Client: My target is an HTH MarR-type domain-containing protein from Lacticaseibacillus: MGNATSDDHIELFGQLFATLAQGLMQNLSIEEIGLTPQQIMTLIMVYSHPGITMSNLAELMGTTAPQLTRTIAALEAQNFVKRVHNPDNRRQVLVMRTKAGDLVAEAHMRKVQTRINQRLSGLSATDHDQLNEAMQTAIHLFAKVGIVRMDSPHDSHPSN

The starting design is a 63-residue minibinder: MTDYEELVAAGVRILAALLYLQNNPGADDSEESDEKRLRAIDFFYDGIVTAMRAARRIRRERQ

How does it sit?

Consultant: It binds through two helices in the model. The first lays Val8, Val12 and Leu15 against a hydrophobic target surface including Phe17, Ile139 and Phe142. The second brings Phe44, Tyr45 and Val49 against the target's Leu24, Met41 and Met45, among others. All structures and outcomes here are computed predictions, not measurements.

Client: Binder Ile48 rests on target Met25, and Arg56 hydrogen-bonds to the target's Met61 backbone. Does p.Ile48Phe/p.Arg56Tyr increase predicted binding, decrease it or leave it unchanged?

Consultant: It decreases it, and the variant cannot be placed reliably. Either ring might be too bulky, or the arginine's bond may be missed. The starting design remains the template, meaning the best so far, on which each variant is built.

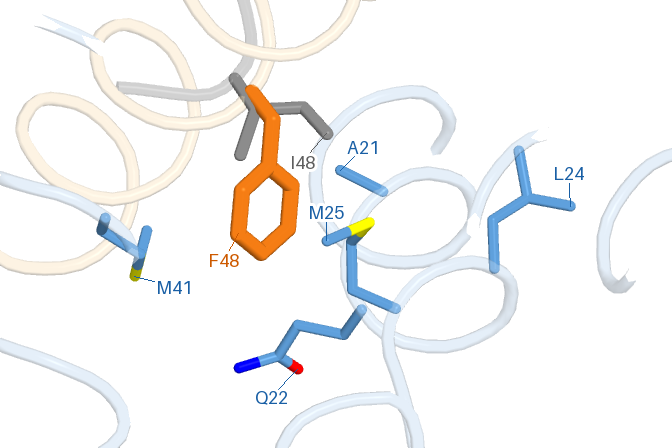
The p.Ile48Phe edit near target Met25 and Met41, with the old side chain gray, the new one orange and target residues blue. Here and below, any dashes link polar atoms that lie close in one sampled model; only those that persist from model to model count as bonds in the text.

Client: Binder Met52 also lies against target Met25. Would p.Met52Gln make a stronger or weaker candidate?

Consultant: Neither; the prediction is about equivalent. Glutamine only grazes target Met25 and Met41, so the methionine's contact may contribute little. The template stays.

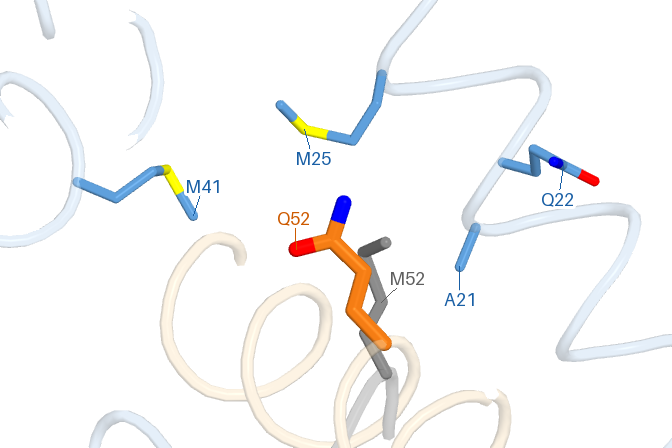
The p.Met52Gln edit beside target Met25 and Met41.

Client: Ala9 brushes target Ile147 and Val148. Is p.Ala9Ser an improvement or a regression?

Consultant: It is predicted to perform on par and is not kept. Serine brushes the same residues, and its hydroxyl apparently adds little.

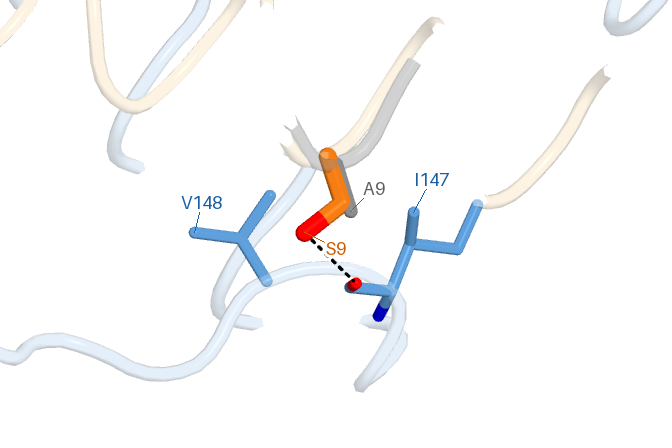
The p.Ala9Ser edit beside target Ile147 and Val148.

Client: Leu7 meets target Gly14 and Ala18, while Arg37 skims target Gln113. How would you classify p.Leu7Phe/p.Arg37Lys?

Consultant: Predicted binding decreases, with no dependable placement to inspect. A ring might fit poorly against that stretch of target helix, but lysine could also be responsible.

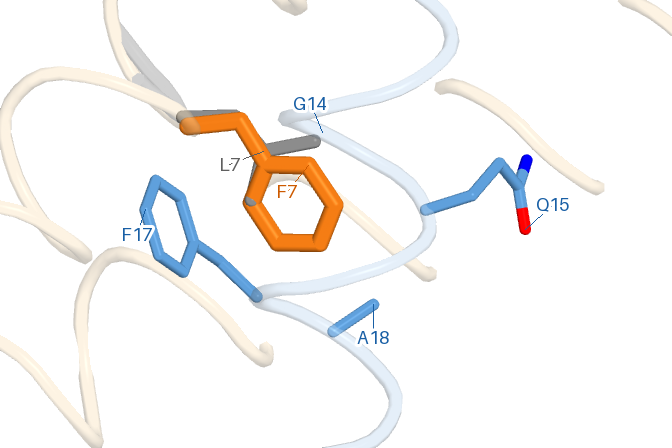
The p.Leu7Phe edit near target Gly14, Phe17 and Ala18.

Client: And p.Leu7Val/p.Leu15Ala, stronger or weaker? Leu7 has those same neighbours, and Leu15 nestles among target Phe17, Met135 and Ile139.

Consultant: Weaker, the prediction suggests, and the binding arrangement is again uncertain. Shortening both leucines plausibly leaves hydrophobic space unfilled, though their effects cannot be separated.

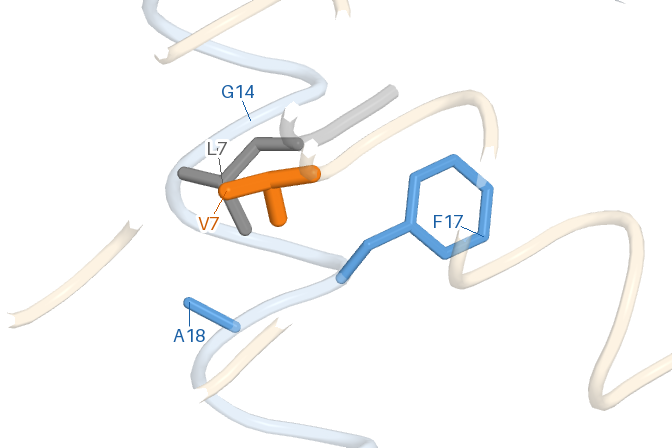
The p.Leu7Val edit near target Gly14, Phe17 and Ala18.

Client: Thr50 has no consistent target partner. Arg53 touches target Leu60 and Gly62 and hydrogen-bonds to Leu60's backbone. Is p.Thr50Arg/p.Arg53Val an improvement or a regression?

Consultant: A predicted improvement, and it becomes the template. Arg50 now reaches target Leu60, while Val53 settles against Met61 and Gly62. Arginine's long aliphatic stem and the compact valine may together cover this patch better, even without the hydrogen bond.

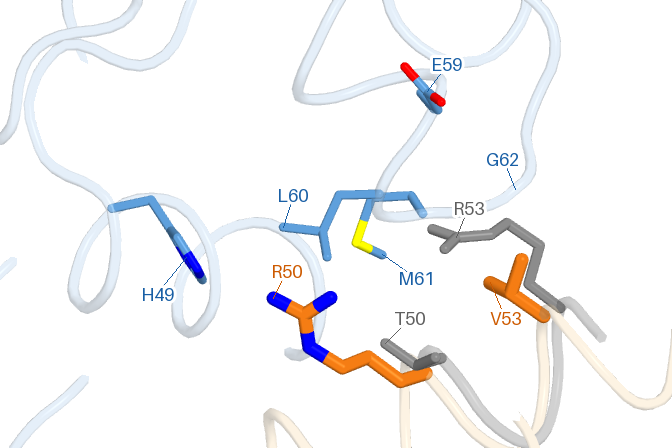
The p.Thr50Arg/p.Arg53Val edits near target Leu60, Met61 and Gly62.

Client: Asp42 touches and hydrogen-bonds to target Ser48. What does p.Asp42Ala do to binding?

Consultant: Predicted binding increases, so Ala42 joins the template. It makes only glancing contact with target Met45, Ser48 and Met109. Perhaps shedding water from a carboxylate beside those methionines costs more than its hydrogen bond repays.

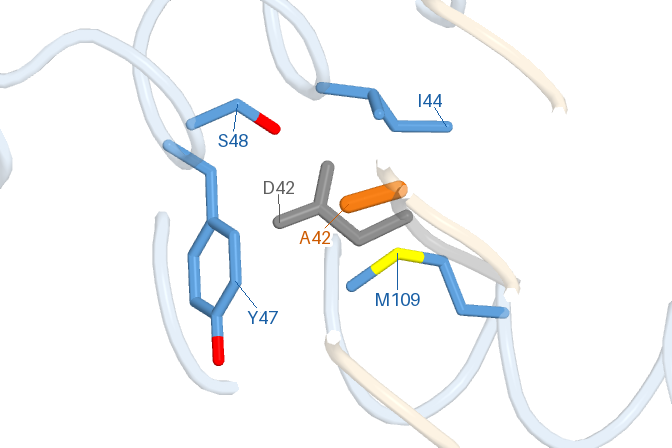
The p.Asp42Ala edit near target Ser48 and Met109.

Client: Tyr20 leans on His154 in the target's tail. Is p.Tyr20Gln stronger or weaker?

Consultant: It is modelled as equivalent and is not adopted. Glutamine finds no lasting partner, and binder Gln22 and Asn23 lose hydrogen bonds, while the first helix gains some hydrophobic contact. The ring appears dispensable.

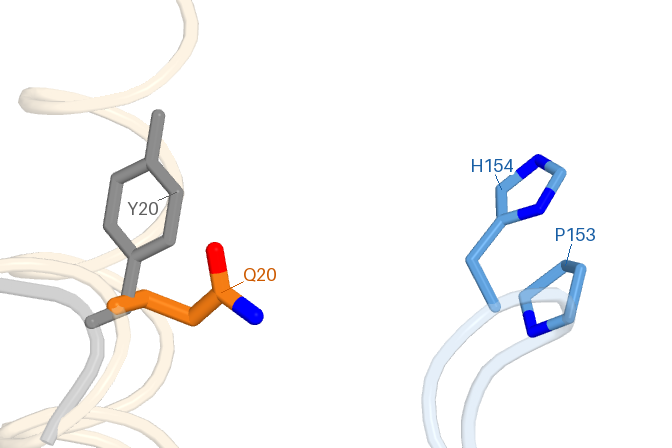
The p.Tyr20Gln edit near target Pro153 and His154.

Client: Leu7 still faces target Gly14 and Ala18, and Leu38 lies across target Glu106, Met109 and Arg110. Is p.Leu7Phe/p.Leu38Lys an improvement or a regression?

Consultant: A large predicted regression. Phe7 adds target Phe17, and Lys38 forms a salt bridge with Glu106 but leaves Met109 and Arg110. The bridge may be a poor substitute for leucine's packing, although Phe7, now in another losing pair, is also suspect.

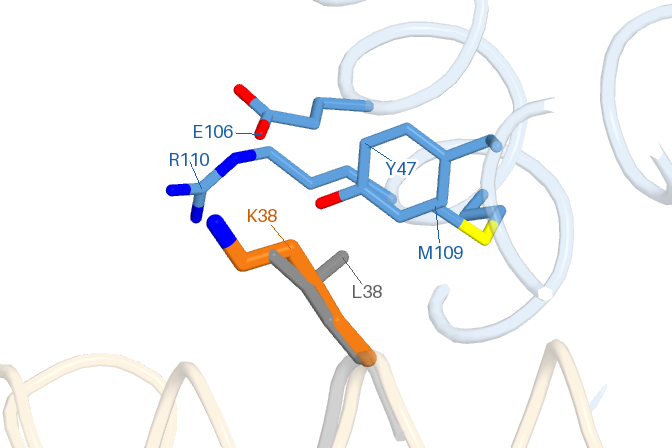
The p.Leu38Lys edit near target Glu106, Met109 and Arg110.

Client: Met1 just reaches target Ile147, and Leu15 sits among target Phe17, Met135 and Ile139. How do you classify p.Met1Phe/p.Leu15Trp?

Consultant: As decreased in predicted binding. Phe1 rests on Ile147, while Trp15 keeps Phe17 and Met135 but trades Ile139 for Ala138. Tryptophan may be oversized for that pocket, though the pairing leaves this unproven.

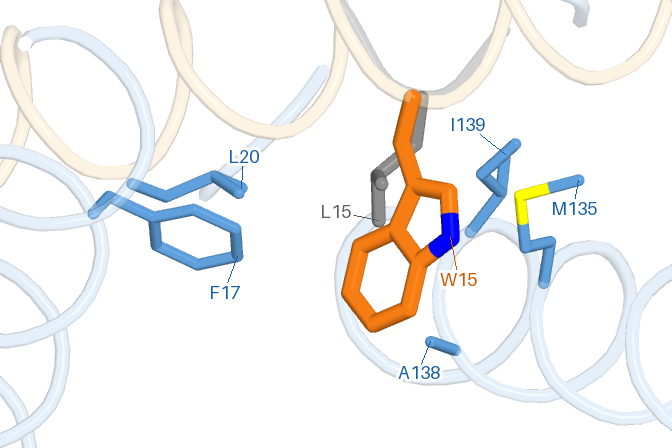
The p.Leu15Trp edit among target Phe17, Met135, Ala138 and Ile139.

Client: Asp46 is at the fringe of target Met45, His49 and Leu60. Would p.Asp46Glu be stronger or weaker?

Consultant: Stronger, by the prediction, and Glu46 enters the template. It lies against target Met45 and His49 and hydrogen-bonds to the histidine. The extra methylene probably supplies the reach that aspartate lacks. Binder Arg39 also picks up Asp155 in the target's tail.

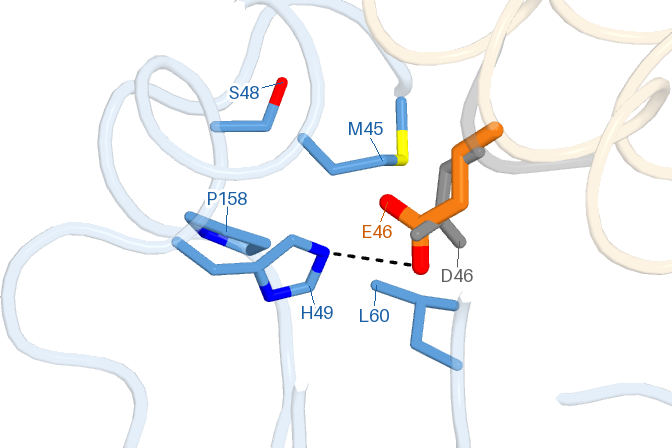
The p.Asp46Glu edit beside target Met45 and His49.

Client: Leu18 contacts target Ile116, and Arg37 now rests on target Gln113. Is p.Leu18Phe/p.Arg37Lys an improvement or a regression?

Consultant: A regression in the model. Phe18 adds target Leu120 and Met135, but Lys37 hardly reaches Gln113, and binder Tyr20 and Gln22 lose contacts. The ring may displace its helix, or lysine, which appears in both this and an earlier losing pair, may replace arginine poorly.

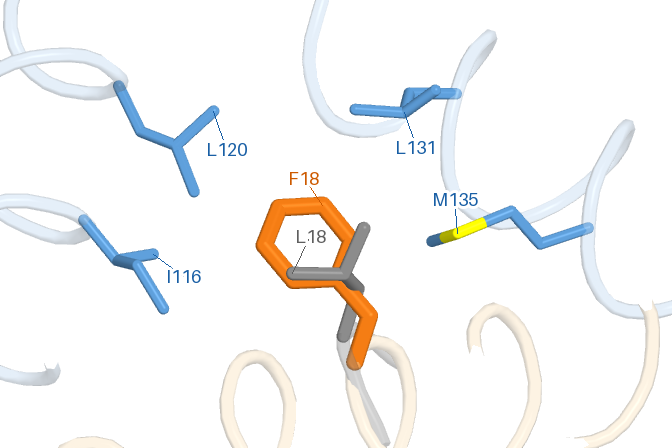
The p.Leu18Phe edit among target Ile116, Leu120 and Met135.

Client: Arg39 lies along the target's tail, bonding to the backbone of His154 and Asp155, and Val53 touches target Met61 and Gly62. What is the effect of p.Arg39Thr/p.Val53Leu?

Consultant: Predicted binding decreases. Leu53 keeps valine's partners, while Thr39 loses hold of the tail, as do binder Tyr20 and Lys36. Threonine is probably too short for those bonds, but leucine's extra bulk could matter too.

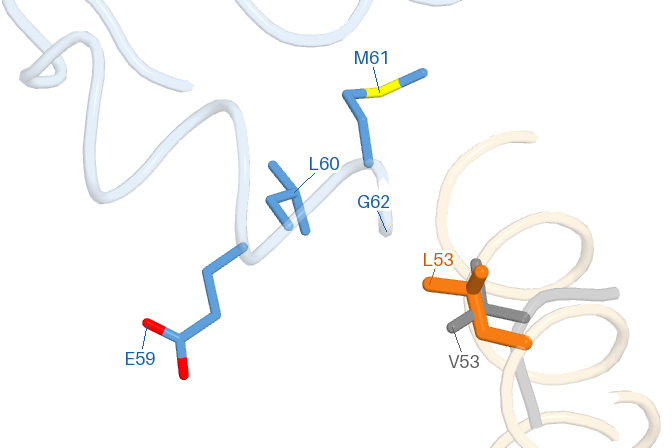
The p.Val53Leu edit near target Met61 and Gly62.

Client: Leu38 spans target Glu106, Met109 and Arg110, and Glu46 touches target Met45 and bonds to His49. Is p.Leu38Tyr/p.Glu46Val stronger or weaker?

Consultant: Far weaker, as predicted. Tyr38 keeps leucine's neighbours and hydrogen-bonds to Arg110, but Val46 retains only Met45. Losing His49 is a plausible cause, given the gain from glutamate alone, and the tyrosine may also crowd its site.

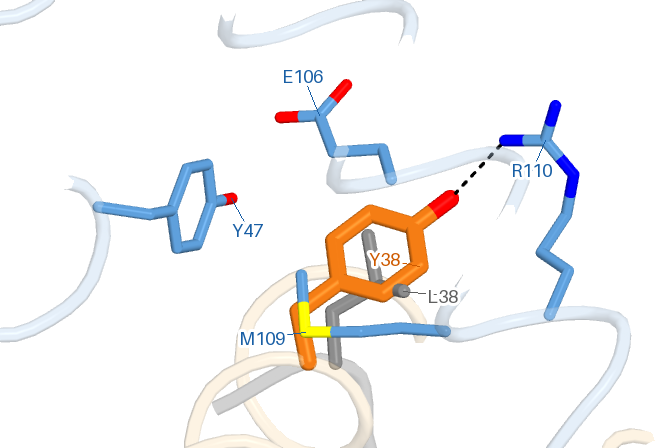
The p.Leu38Tyr edit near target Glu106, Met109 and Arg110.

Client: Gln22 hydrogen-bonds to target His128, and Ala51 grazes target Ala21. Is p.Gln22Met/p.Ala51Val an improvement or a regression?

Consultant: Neither; it is computed to be on par, so the template stands. Met22 touches target Leu120, His128, Leu131, Asn132 and Met135, while Val51 meets Ala18 and Ala21. The new packing may merely offset the lost hydrogen bonds and the contacts that binder Leu7 and Ile14 give up.

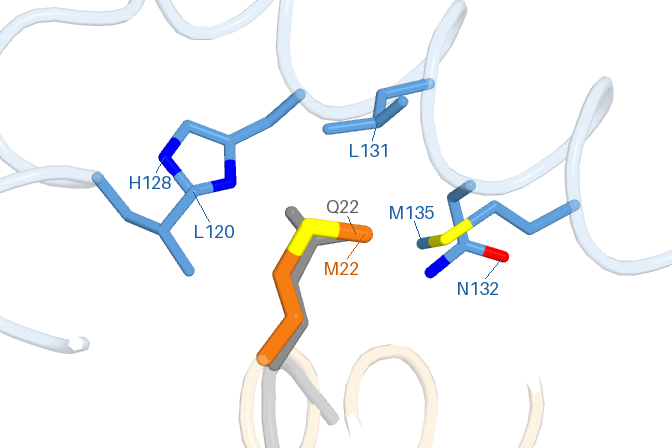
The p.Gln22Met edit among target Leu120, His128, Leu131 and Met135.

Client: Ile41 sits against target Met109, Val112 and Gln113, and Phe43 against target Pro153. How would you classify p.Ile41Thr/p.Phe43Glu?

Consultant: Predicted binding increases, and both edits pass into the template. Thr41 keeps isoleucine's neighbours and adds a hydrogen bond to Gln113, as does the backbone of binder Arg37. Glu43 has no regular partner. Threonine's methyl and hydroxyl seem suited to this partly polar site, though removing an exposed aromatic ring could also help.

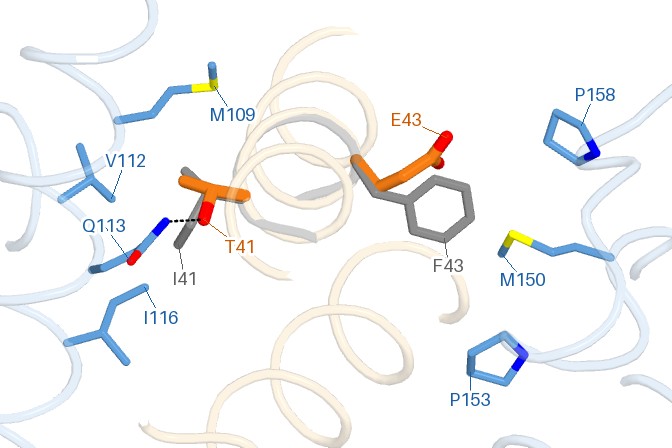
The p.Ile41Thr/p.Phe43Glu edits near target Met109, Val112, Gln113 and Pro153.

Client: Ala16 lightly touches target Ile139. Would p.Ala16Arg be stronger or weaker?

Consultant: It looks equivalent in the prediction and is left out. Arginine lies along target Ile139 and bonds to the backbone of Arg149, while binder Glu5 loses target Ile147. Tethering a flexible side chain to a loop may yield little overall.

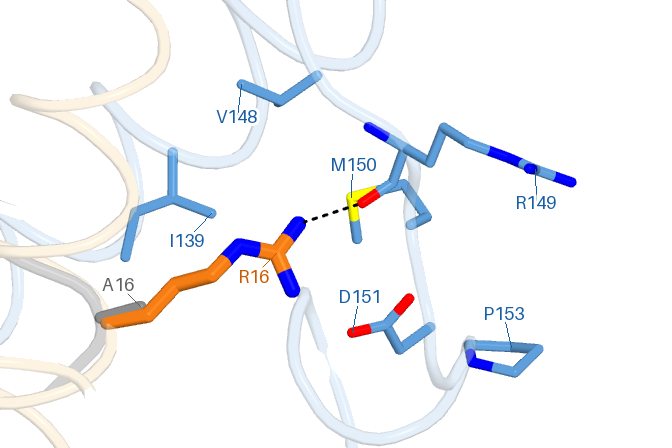
The p.Ala16Arg edit near target Ile139 and Arg149.

Client: Tyr20 by now has no persistent target contact. Is p.Tyr20Phe an improvement or a regression?

Consultant: It is expected to perform on par, so tyrosine stays. Phenylalanine finds no partner either, consistent with this position mattering little.

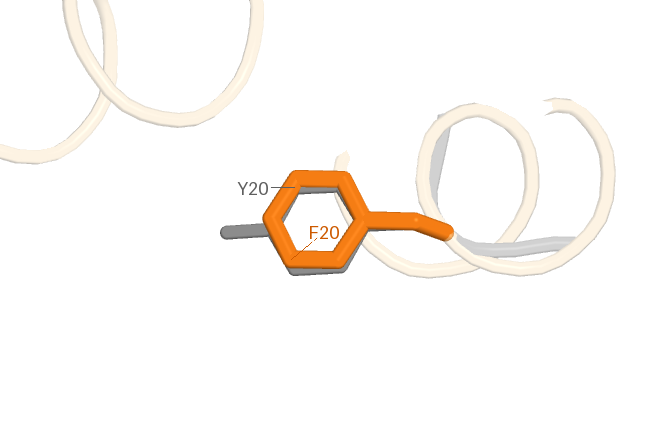
The p.Tyr20Phe edit, with no target residue close enough to be drawn.

Client: Leu19 lies on target Asn132, Met135 and Gln136. What does p.Leu19Phe do?

Consultant: Predicted binding is essentially unchanged, and leucine is retained. The ring meets the same residues, suggesting a site that accommodates bulk without rewarding it.

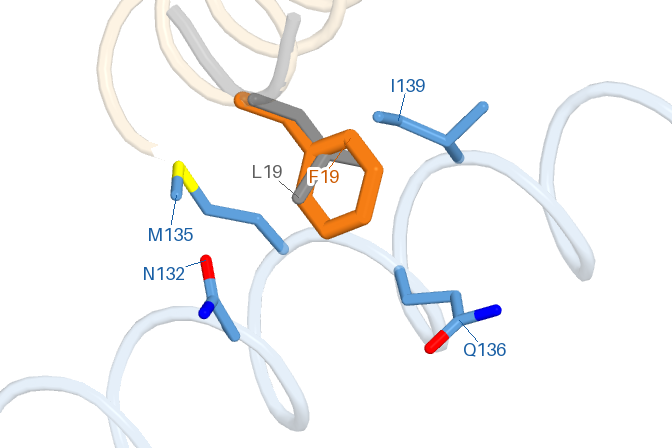
The p.Leu19Phe edit beside target Asn132, Met135 and Gln136.

Client: Which design is best overall?

Consultant: The one carrying p.Ile41Thr/p.Asp42Ala/p.Phe43Glu/p.Asp46Glu/p.Thr50Arg/p.Arg53Val. It is predicted to bind far better than the start, with a confidently modelled interface. Its sequence is: MTDYEELVAAGVRILAALLYLQNNPGADDSEESDEKRLRATAEFYEGIVRAMVAARRIRRERQ

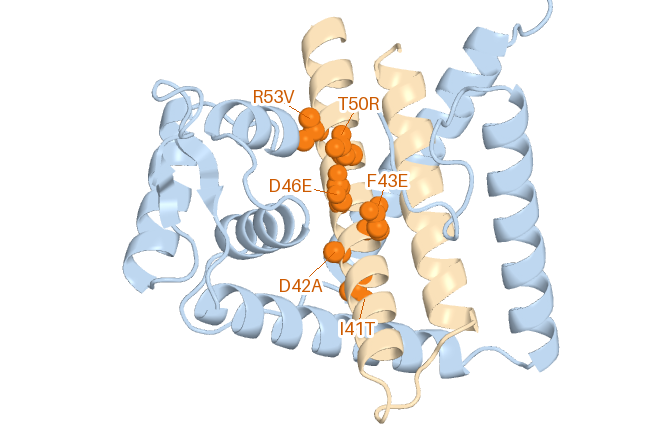
The whole final complex, with the target pale blue, the binder pale orange and side chains that differ from the start as orange spheres.

Client: What does this target want from a binder?

Consultant: The predictions favor an aliphatic first helix, with binder Leu7, Val8, Val12, Leu15 and Leu18 covering the target around Phe17, Ile116, Met135, Ile139 and Phe142. On the second helix, Leu38 meets target Met109, Phe44 meets Leu24 and Leu28, Tyr45 bonds to His108, and Ile48 and Val49 cover Met25 and Met41. Of these, binder positions 8, 12, 44, 45 and 49 are supported by modelled contacts alone.

The gains all come from the second helix. The clearest preferences are alanine over aspartate at binder position 42, and a glutamate at 46 long enough to reach target His49. Thr41, bonding to target Gln113, is favored together with Glu43, and Arg50 together with Val53 at the target's Leu60 to Gly62 patch. Binder positions 9, 16, 19, 20 and 52 tolerate the substitutions tried, without benefit.

The predictions argue against resizing Leu7 or Leu15, putting aromatic rings at 18 or 48, or replacing Leu38 or the arginines at 37, 39 and 56, although all that evidence comes from paired edits. They also caution against trading a fitting hydrophobic side chain for a salt bridge or extra bulk simply because it adds a contact.